# Mutating a nanobody against a PqqD family protein

Our target was a PqqD family protein from an Ignavibacteria bacterium. The site was mostly helical, with a neighbouring loop and a little of a strand.

Here is the target: MIKSIFKKLSKQKTRIQNQVNLYDLIPQRNFEYEINKENLVNILVPKFSNKFLVQNLLPRLKAPYIKIKLDEIGSAVWLEIDGQKNVGEIARQLEERFGERIQPIEERLAKFFAQLNSNKFITFKKKE

And here is the starting nanobody: QVQLQESGGGLVQAGGSLRLSCAGSGRTFSSYDVAWFRQAPGKEREFVSSIFPNLPIVVYRDSVKGRFTIARDNAANAVYLQMNSLKPEDTAVYYCAASLPNSTYSYWGQGTQVTVSS

Predicted complex (target, then binder):
Amino acid sequence: MIKSIFKKLSKQKTRIQNQVNLYDLIPQRNFEYEINKENLVNILVPKFSNKFLVQNLLPRLKAPYIKIKLDEIGSAVWLEIDGQKNVGEIARQLEERFGERIQPIEERLAKFFAQLNSNKFITFKKKE
Amino acid sequence: QVQLQESGGGLVQAGGSLRLSCAGSGRTFSSYDVAWFRQAPGKEREFVSSIFPNLPIVVYRDSVKGRFTIARDNAANAVYLQMNSLKPEDTAVYYCAASLPNSTYSYWGQGTQVTVSS
């Protein structure tokens, strides 16, 4: 019975078998960035996604990008994203650099990487 | 706006297992970031594990990795923490916390006591 199968599938559906630990994922930047006057990262998000508008309009604009400013710790996290290190390796380097200032690191990095991903500022890839 | 109720705590011998449940209110609970925290007497509250909506991503503190498993059941409007190979140092009040994406954890349960005897 189709309804019976659907009910069994919903009962058996847990998130466990599809889960990956954040610390095993390799983040990759989706946008360019600059270092601002305060020595912090600004992520450069183009105002337009249409390629024609980017090529023909963006060079004429006074401010062609939306600049997303990161704080000191966020800037350090962003700069460690190289498409090769996983989040765990990044966390270890940041903990060495900042000590108690980045604690509790597990919670803070979880929220920050989730935020970066939900805003499409990064993607995650699996290690090859 | 969201109310959380923990259950499943109790007394267990070292090496044993417990499964904690966090029941959430409201239809939008499936869209919340959910985390488990714990606090032992005289210690600061510490992060244990978290699970995110719409992503197959989970987080564990190092000391529980491999022993604890977090899972979400949206049909039951609940999040679970399976705790295996329990140690006396896992003794604490365990709290479920929730937030909308891009927010700090602002919804908290009352806590459930977990006591692991040696």
């Amino acid at each position: 019975m189709i309804k019976s199968i659907f009910k069994k599938l919903s009962k058996q559906k847990t998130r466990i078998q599809n889960q990956v630990n954040l610390y095993d994922l390799i983040p990759q930047r989706n946008f360019e960035y600059e270092i601002n006057k305060e020595n912090l990262v600004n992520i450069l998000v183009p105002k337009f996604s249409n390629k024609f508008l980017v090529q023909n309009l963006l060079p004429r604009l006074k401010a062609p990008y939306i600049k997303i400013k990161l704080d000191e710790i966020g800037s350090a996290v962003w700069l460690e994203i190289d498409g090769q290190k996983n989040v765990g390796e990044i966390a270890r380097q940041l903990e060495e650099r900042f000590g108690e200032r980045i604690q509790p690191i597990e919670e803070r990095l979880a929220k920050f990487f989730a935020q970066l991903n939900s805003n499409k500022f990064i993607t995650f890839k699996k290690k090859e | 706006q969201v109310q959380l109720q923990e259950s499943g705590g109790g007394l267990v011998q070292a090496g044993g297992s417990l499964r904690l449940s966090c029941a959430g209110s409201g239809r939008t609970f499936s869209s919340y970031d959910v985390a488990w925290f714990r606090q032992a007497p005289g210690k600061e509250r510490e992060f244990v594990s978290s699970i995110f909506p719409n992503l197959p991503i989970v987080v564990y503190r190092d000391s529980v990795k491999g022993r604890f498993t977090i899972a979400r059941d949206n049909a039951a409007n609940a999040v679970y923490l399976q705790m295996n190979s329990l140690k006396p140092e896992d003794t604490a009040v365990y709290y479920c916390a929730a937030s909308l994406p891009n927010s700090t954890y602002s919804y908290w349960g009352q806590g459930t006591q977990v006591t692991v005897s040696s």

None of these binders was made or tested, so every structure and outcome is a prediction. Numbering runs sequentially along each chain, with no antibody scheme.

At the outset, the binder's CDR2 lay along target Q19 to L22, its framework met target E106 and E107, and CDR1 and CDR3 faced target K111. A script chose the mutations, and each candidate was compared with the running best, initially this starting design.

## Candidate 1: I51P and Y105I

We begin with I51P in CDR2 and Y105I in CDR3, which together weakened predicted binding. Binder I51 had grazed target Q19, and Y105 had rested against target K111. Neither replacement held a steady contact, and K111 also lost its bonds to binder D33 and S103. Extra packing by binder F52 apparently could not compensate, though we cannot apportion the loss between the mutations.

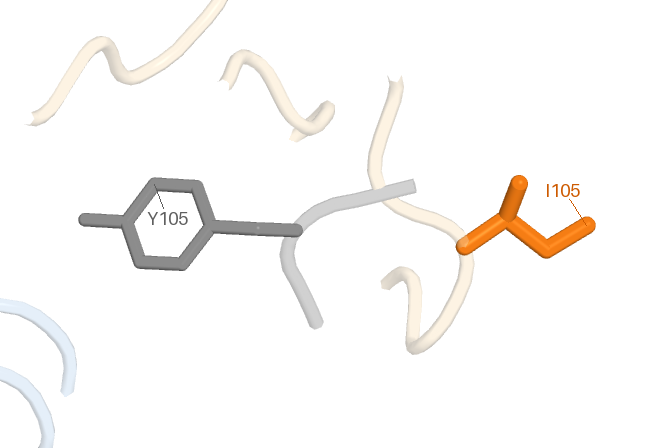
Y105I, with the old binder laid onto the new pose, the old side chain gray and the new orange; target residues, blue in close-ups, are too distant to appear. Each close-up shows one of several predicted models, with close polar atoms joined by dashes; a bond that most other predictions lack is treated as absent in the text.

## Candidate 2: P56D

P56D, in CDR2, left predicted binding about the same and was not kept. The proline's backbone hydrogen bond to target V20 gave way to packing and a salt bridge with target R15, plausibly an even trade.

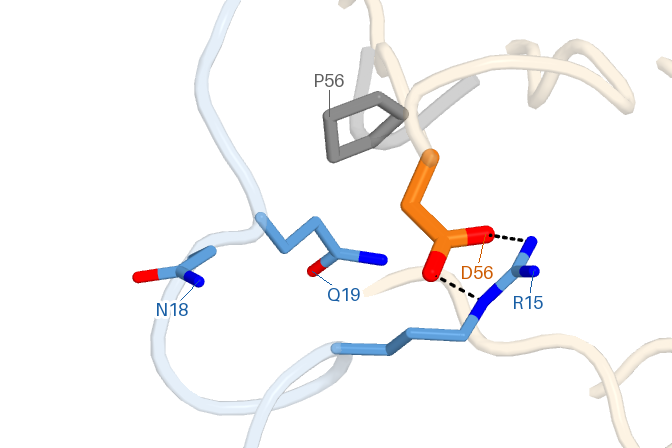
P56D beside target R15, N18 and Q19.

## Candidate 3: P56Y and Y105S

Pairing P56Y with Y105S was strongly disfavored by the calculation. The original residues had bonded to the backbone of target V20 and leaned on target K111, respectively. The mutant could not be placed reliably, so its contacts offered no explanation.

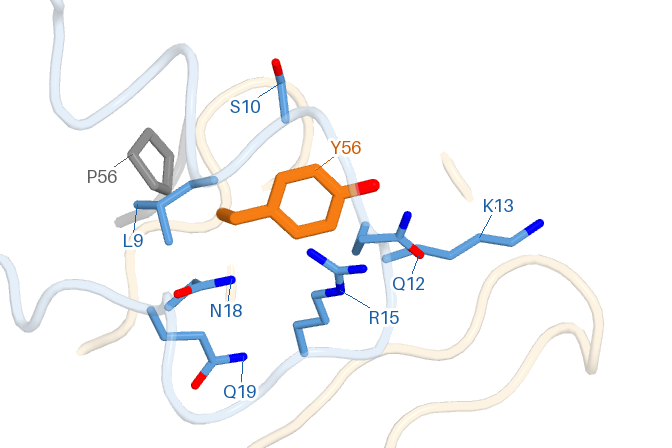
P56Y with nearby target residues, including R15, N18 and Q19.

## Candidate 4: S106N

The predicted effect of S106N, in CDR3, was neutral, and the running best stood. Neither serine nor asparagine touched the target consistently, which probably explains the indifference.

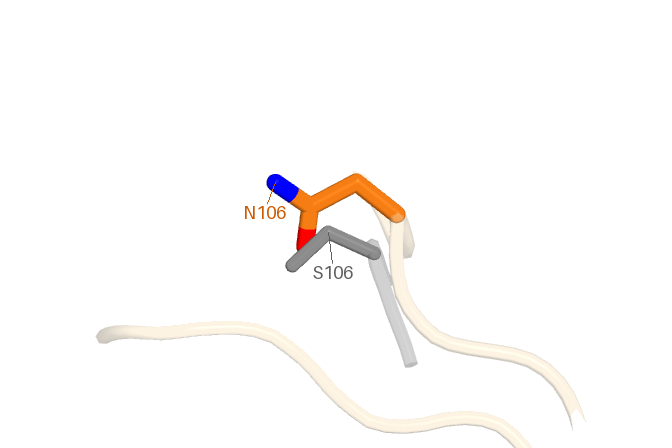
S106N, with no target residue near enough to draw.

## Candidate 5: V58R and Y105F

V58R in CDR2, together with Y105F, came out far behind in the prediction. Binder V58 had packed against target Q19 and paired its backbone with target V20 and L22. Arginine introduced length and charge there, while phenylalanine removed a hydroxyl from the ring beside target K111. Without a trustworthy model of the complex, the cause stayed open.

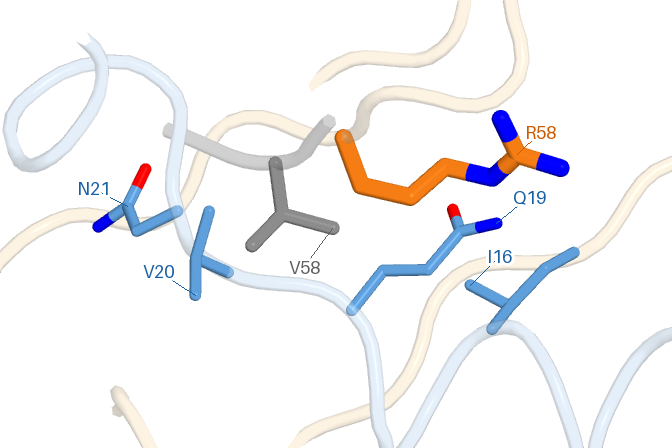
V58R near target I16, Q19, V20 and N21.

## Candidate 6: D33K

Now to CDR1, where D33K had a large negative predicted effect. The aspartate had formed a salt bridge with target K111. Repulsion between two lysines is a reasonable inference, although the mutant's placement was too uncertain to show it.

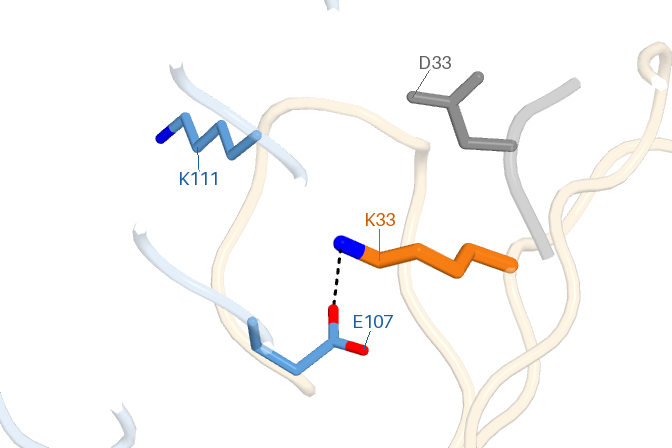
D33K with target E107 and K111.

## Candidate 7: F52N

With F52N in CDR2, predicted binding was weaker. The ring had covered target A110 and A114, whereas asparagine found no lasting partner. Binder V58, V59 and D62 gained contacts, but these seemingly did not replace a broad nonpolar side chain lying over two alanines.

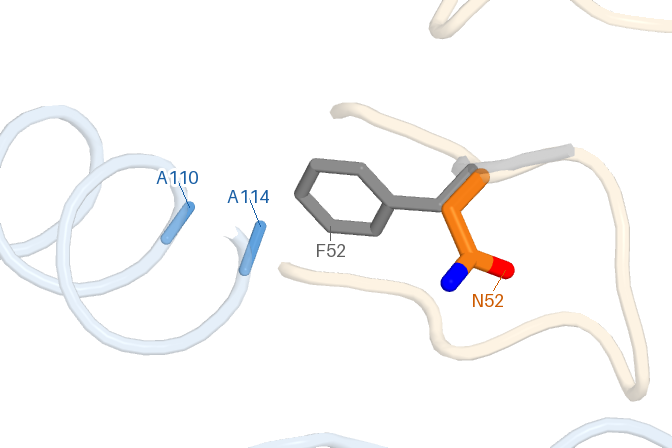
F52N opposite target A110 and A114.

## Candidate 8: P56N and V58W

The combination of P56N and V58W was disfavored by the calculation. Tryptophan kept the backbone bonds to target V20 and L22 and packed against Q19 and V20. Asparagine, however, only brushed target N18 and V20, losing proline's backbone bond. That loss may have mattered, but neither mutation was tried alone.

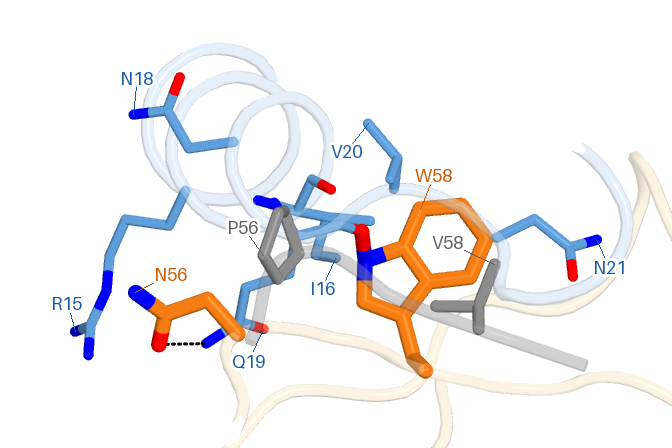
V58W and P56N among target residues including N18, Q19, V20 and N21.

## Candidate 9: V58T

V58T on its own came out behind in the prediction. Threonine, shaped like valine but polar, preserved the backbone pairing and the packing against target Q19. Elsewhere, binder L55 reached target A114, while binder I70 lost its backbone hydrogen bond to Q19. Perhaps the hydroxyl disturbed how that glutamine sat.

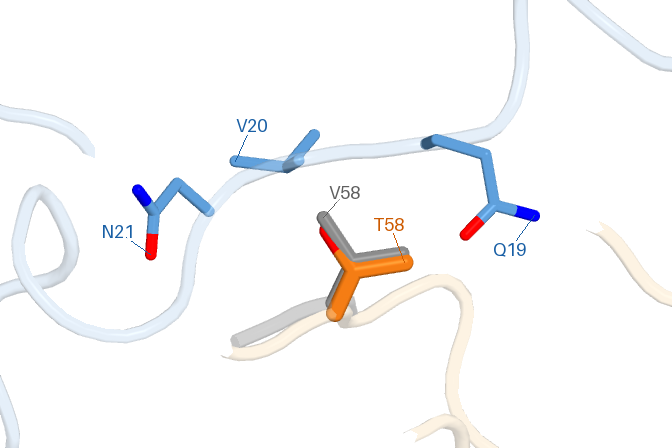
V58T alongside target Q19, V20 and N21.

## Candidate 10: I57L and V58L

Two CDR2 mutations, I57L and V58L, had a negative predicted effect. Binder I57 had nestled against target L22, L25 and F124, but leucine reached only F124. Position 58 kept its contacts, though the bond from binder I70 to target Q19 vanished again. Both replacements were hydrophobic, which suggests that shape mattered too.

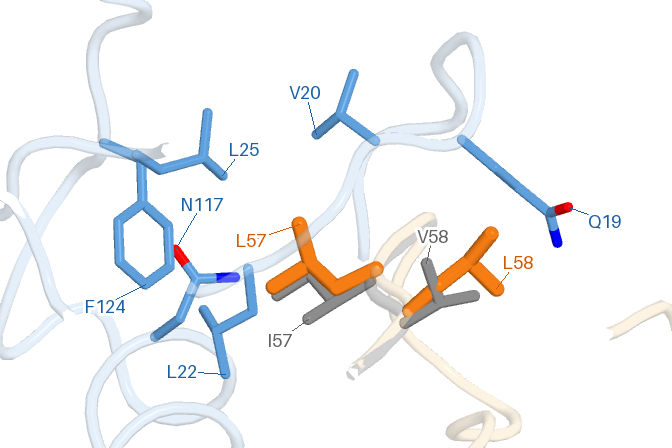
V58L and I57L, with the old binder laid onto the new pose, near target residues including Q19, L22, L25 and F124.

## Candidate 11: D33N and P56E

D33N with P56E strengthened predicted binding, and this candidate became the running best. Notice that the salt bridge disappeared: N33 merely skimmed target K111 and A114. Binder E56 kept the backbone bond to target V20 and added packing against Q19. Meanwhile, binder F52 reached target L22 and F113, and the backbone of binder L100 bonded to K111. Those gains may have outweighed the bridge, but neither mutation can take sole credit.

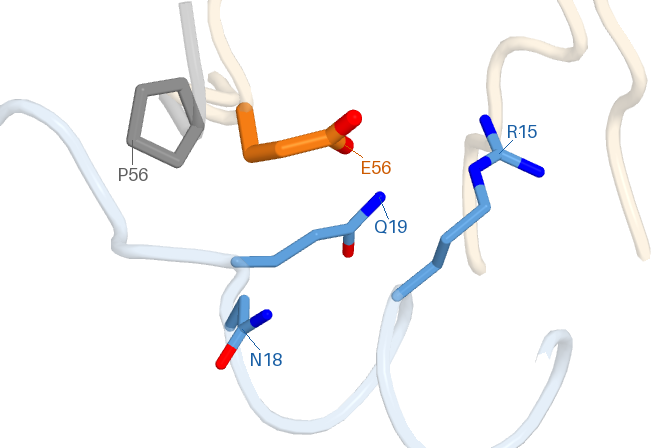
P56E next to target R15, N18 and Q19.

## Candidate 12: N33I

On that background, N33I was favored by the calculation and carried forward. Where asparagine had made only glancing contact, isoleucine packed against target K111 and A114, and binder P101 also met A114. Remember that lysine carries its charge on a long hydrocarbon stem. Together with the alanine, that stem probably offered isoleucine a nonpolar surface.

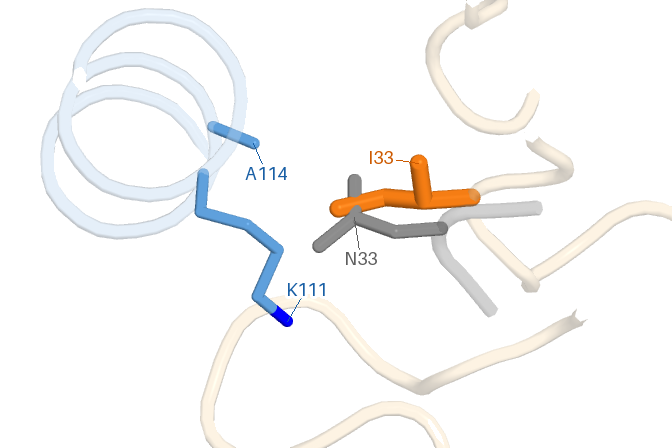
N33I with target K111 and A114.

## Candidate 13: S103F and Y105V

In CDR3, S103F plus Y105V made predicted binding weaker. Position 103 lost its backbone hydrogen bond to target K111, and valine did not reproduce tyrosine's packing there. The bond from binder S99 to K111 went too, as did contacts from binder V59 and D62 to target E106. The pair appeared to loosen the network around the lysine.

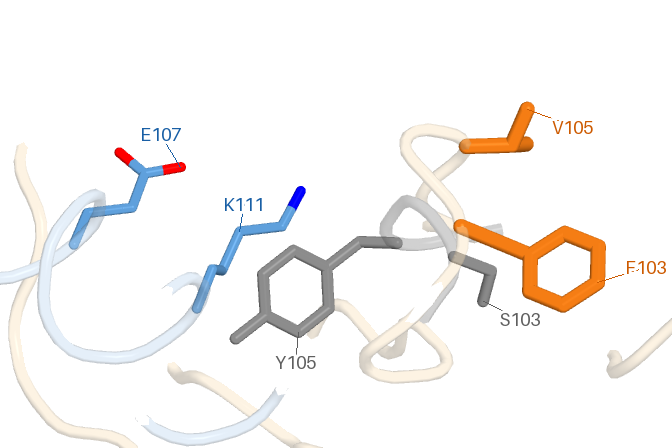
S103F and Y105V near target E107 and K111.

## Candidate 14: S31N and E56P

S31N in CDR1 and the reversion E56P came out ahead in the prediction, giving a new running best. Position 31 had no stable contact before or after. Proline packed against target N18 and Q19, where glutamate had by then met R15 and Q19, and the backbone bond to V20 persisted. Binder F52 exchanged target A110 for F124, while binder L100 and P101 lost their recently gained contacts. This mixed picture did not clearly explain the gain.

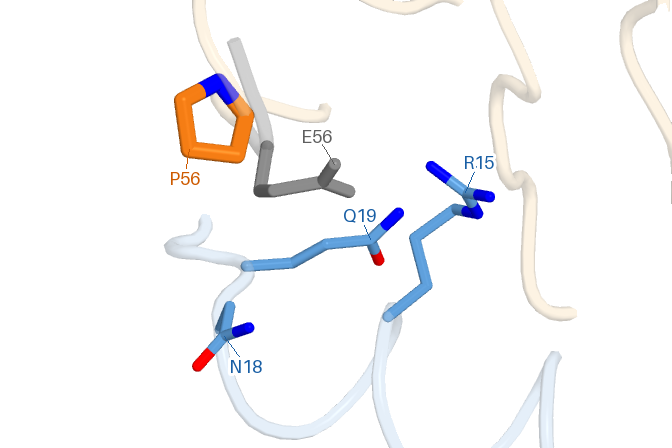
E56P beside target R15, N18 and Q19.

## Candidate 15: N31T

N31T came out about level in the prediction and was not retained. Like asparagine, threonine made no steady contact with the target.

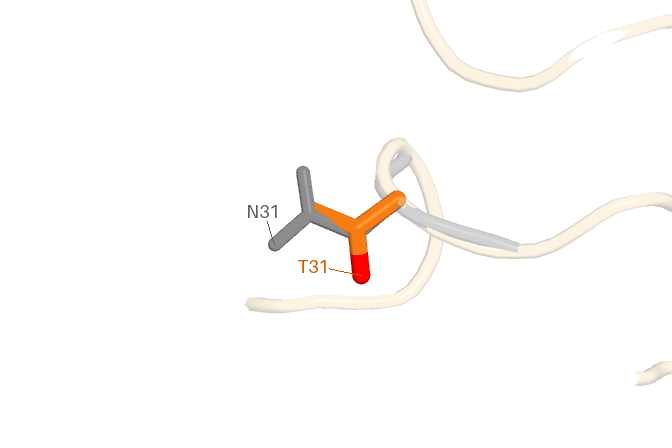
N31T, with no target residue within drawing range.

## The overall best design

Candidate 14 was the best overall, with far stronger predicted binding than the start and a confidently modelled interface. Because position 56 returned to proline, its net mutations were just S31N and D33I.

Here is its sequence: QVQLQESGGGLVQAGGSLRLSCAGSGRTFSNYIVAWFRQAPGKEREFVSSIFPNLPIVVYRDSVKGRFTIARDNAANAVYLQMNSLKPEDTAVYYCAASLPNSTYSYWGQGTQVTVSS

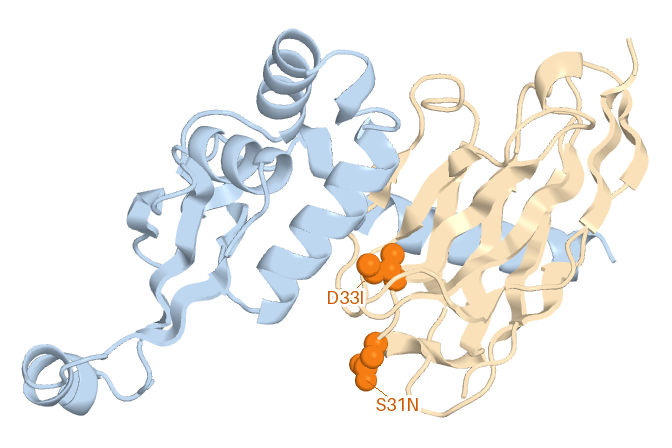
The whole final complex, with the target pale blue, the binder pale orange and side chains that differ from the start as orange spheres.

## What this target wanted

So what did the predictions favor? First, they favored a CDR2 whose backbone paired with target V20 and L22 through binder positions 56 and 58. Proline served at 56, and acidic residues were tolerated, while every candidate replacing V58 fell behind. Binder F52 and I57 supplied an aromatic ring and a branched hydrophobe for the patch around target L22, L25, F113 and F124. Nearby, binder F37, F47 and V59 packed along target E106, E107 and A110, though these were never varied.

Second, they favored surrounding target K111 with packing and hydrogen bonds: isoleucine at binder position 33, tyrosine at 105, and bonds from S99 and the S103 backbone. A salt bridge to that lysine was dispensable.

The calculations argued against lysine at binder position 33, a small polar residue at 52, and even conservative reshaping of the 57 and 58 pair. They also disfavored every candidate lacking Y105, although that residue was never changed alone.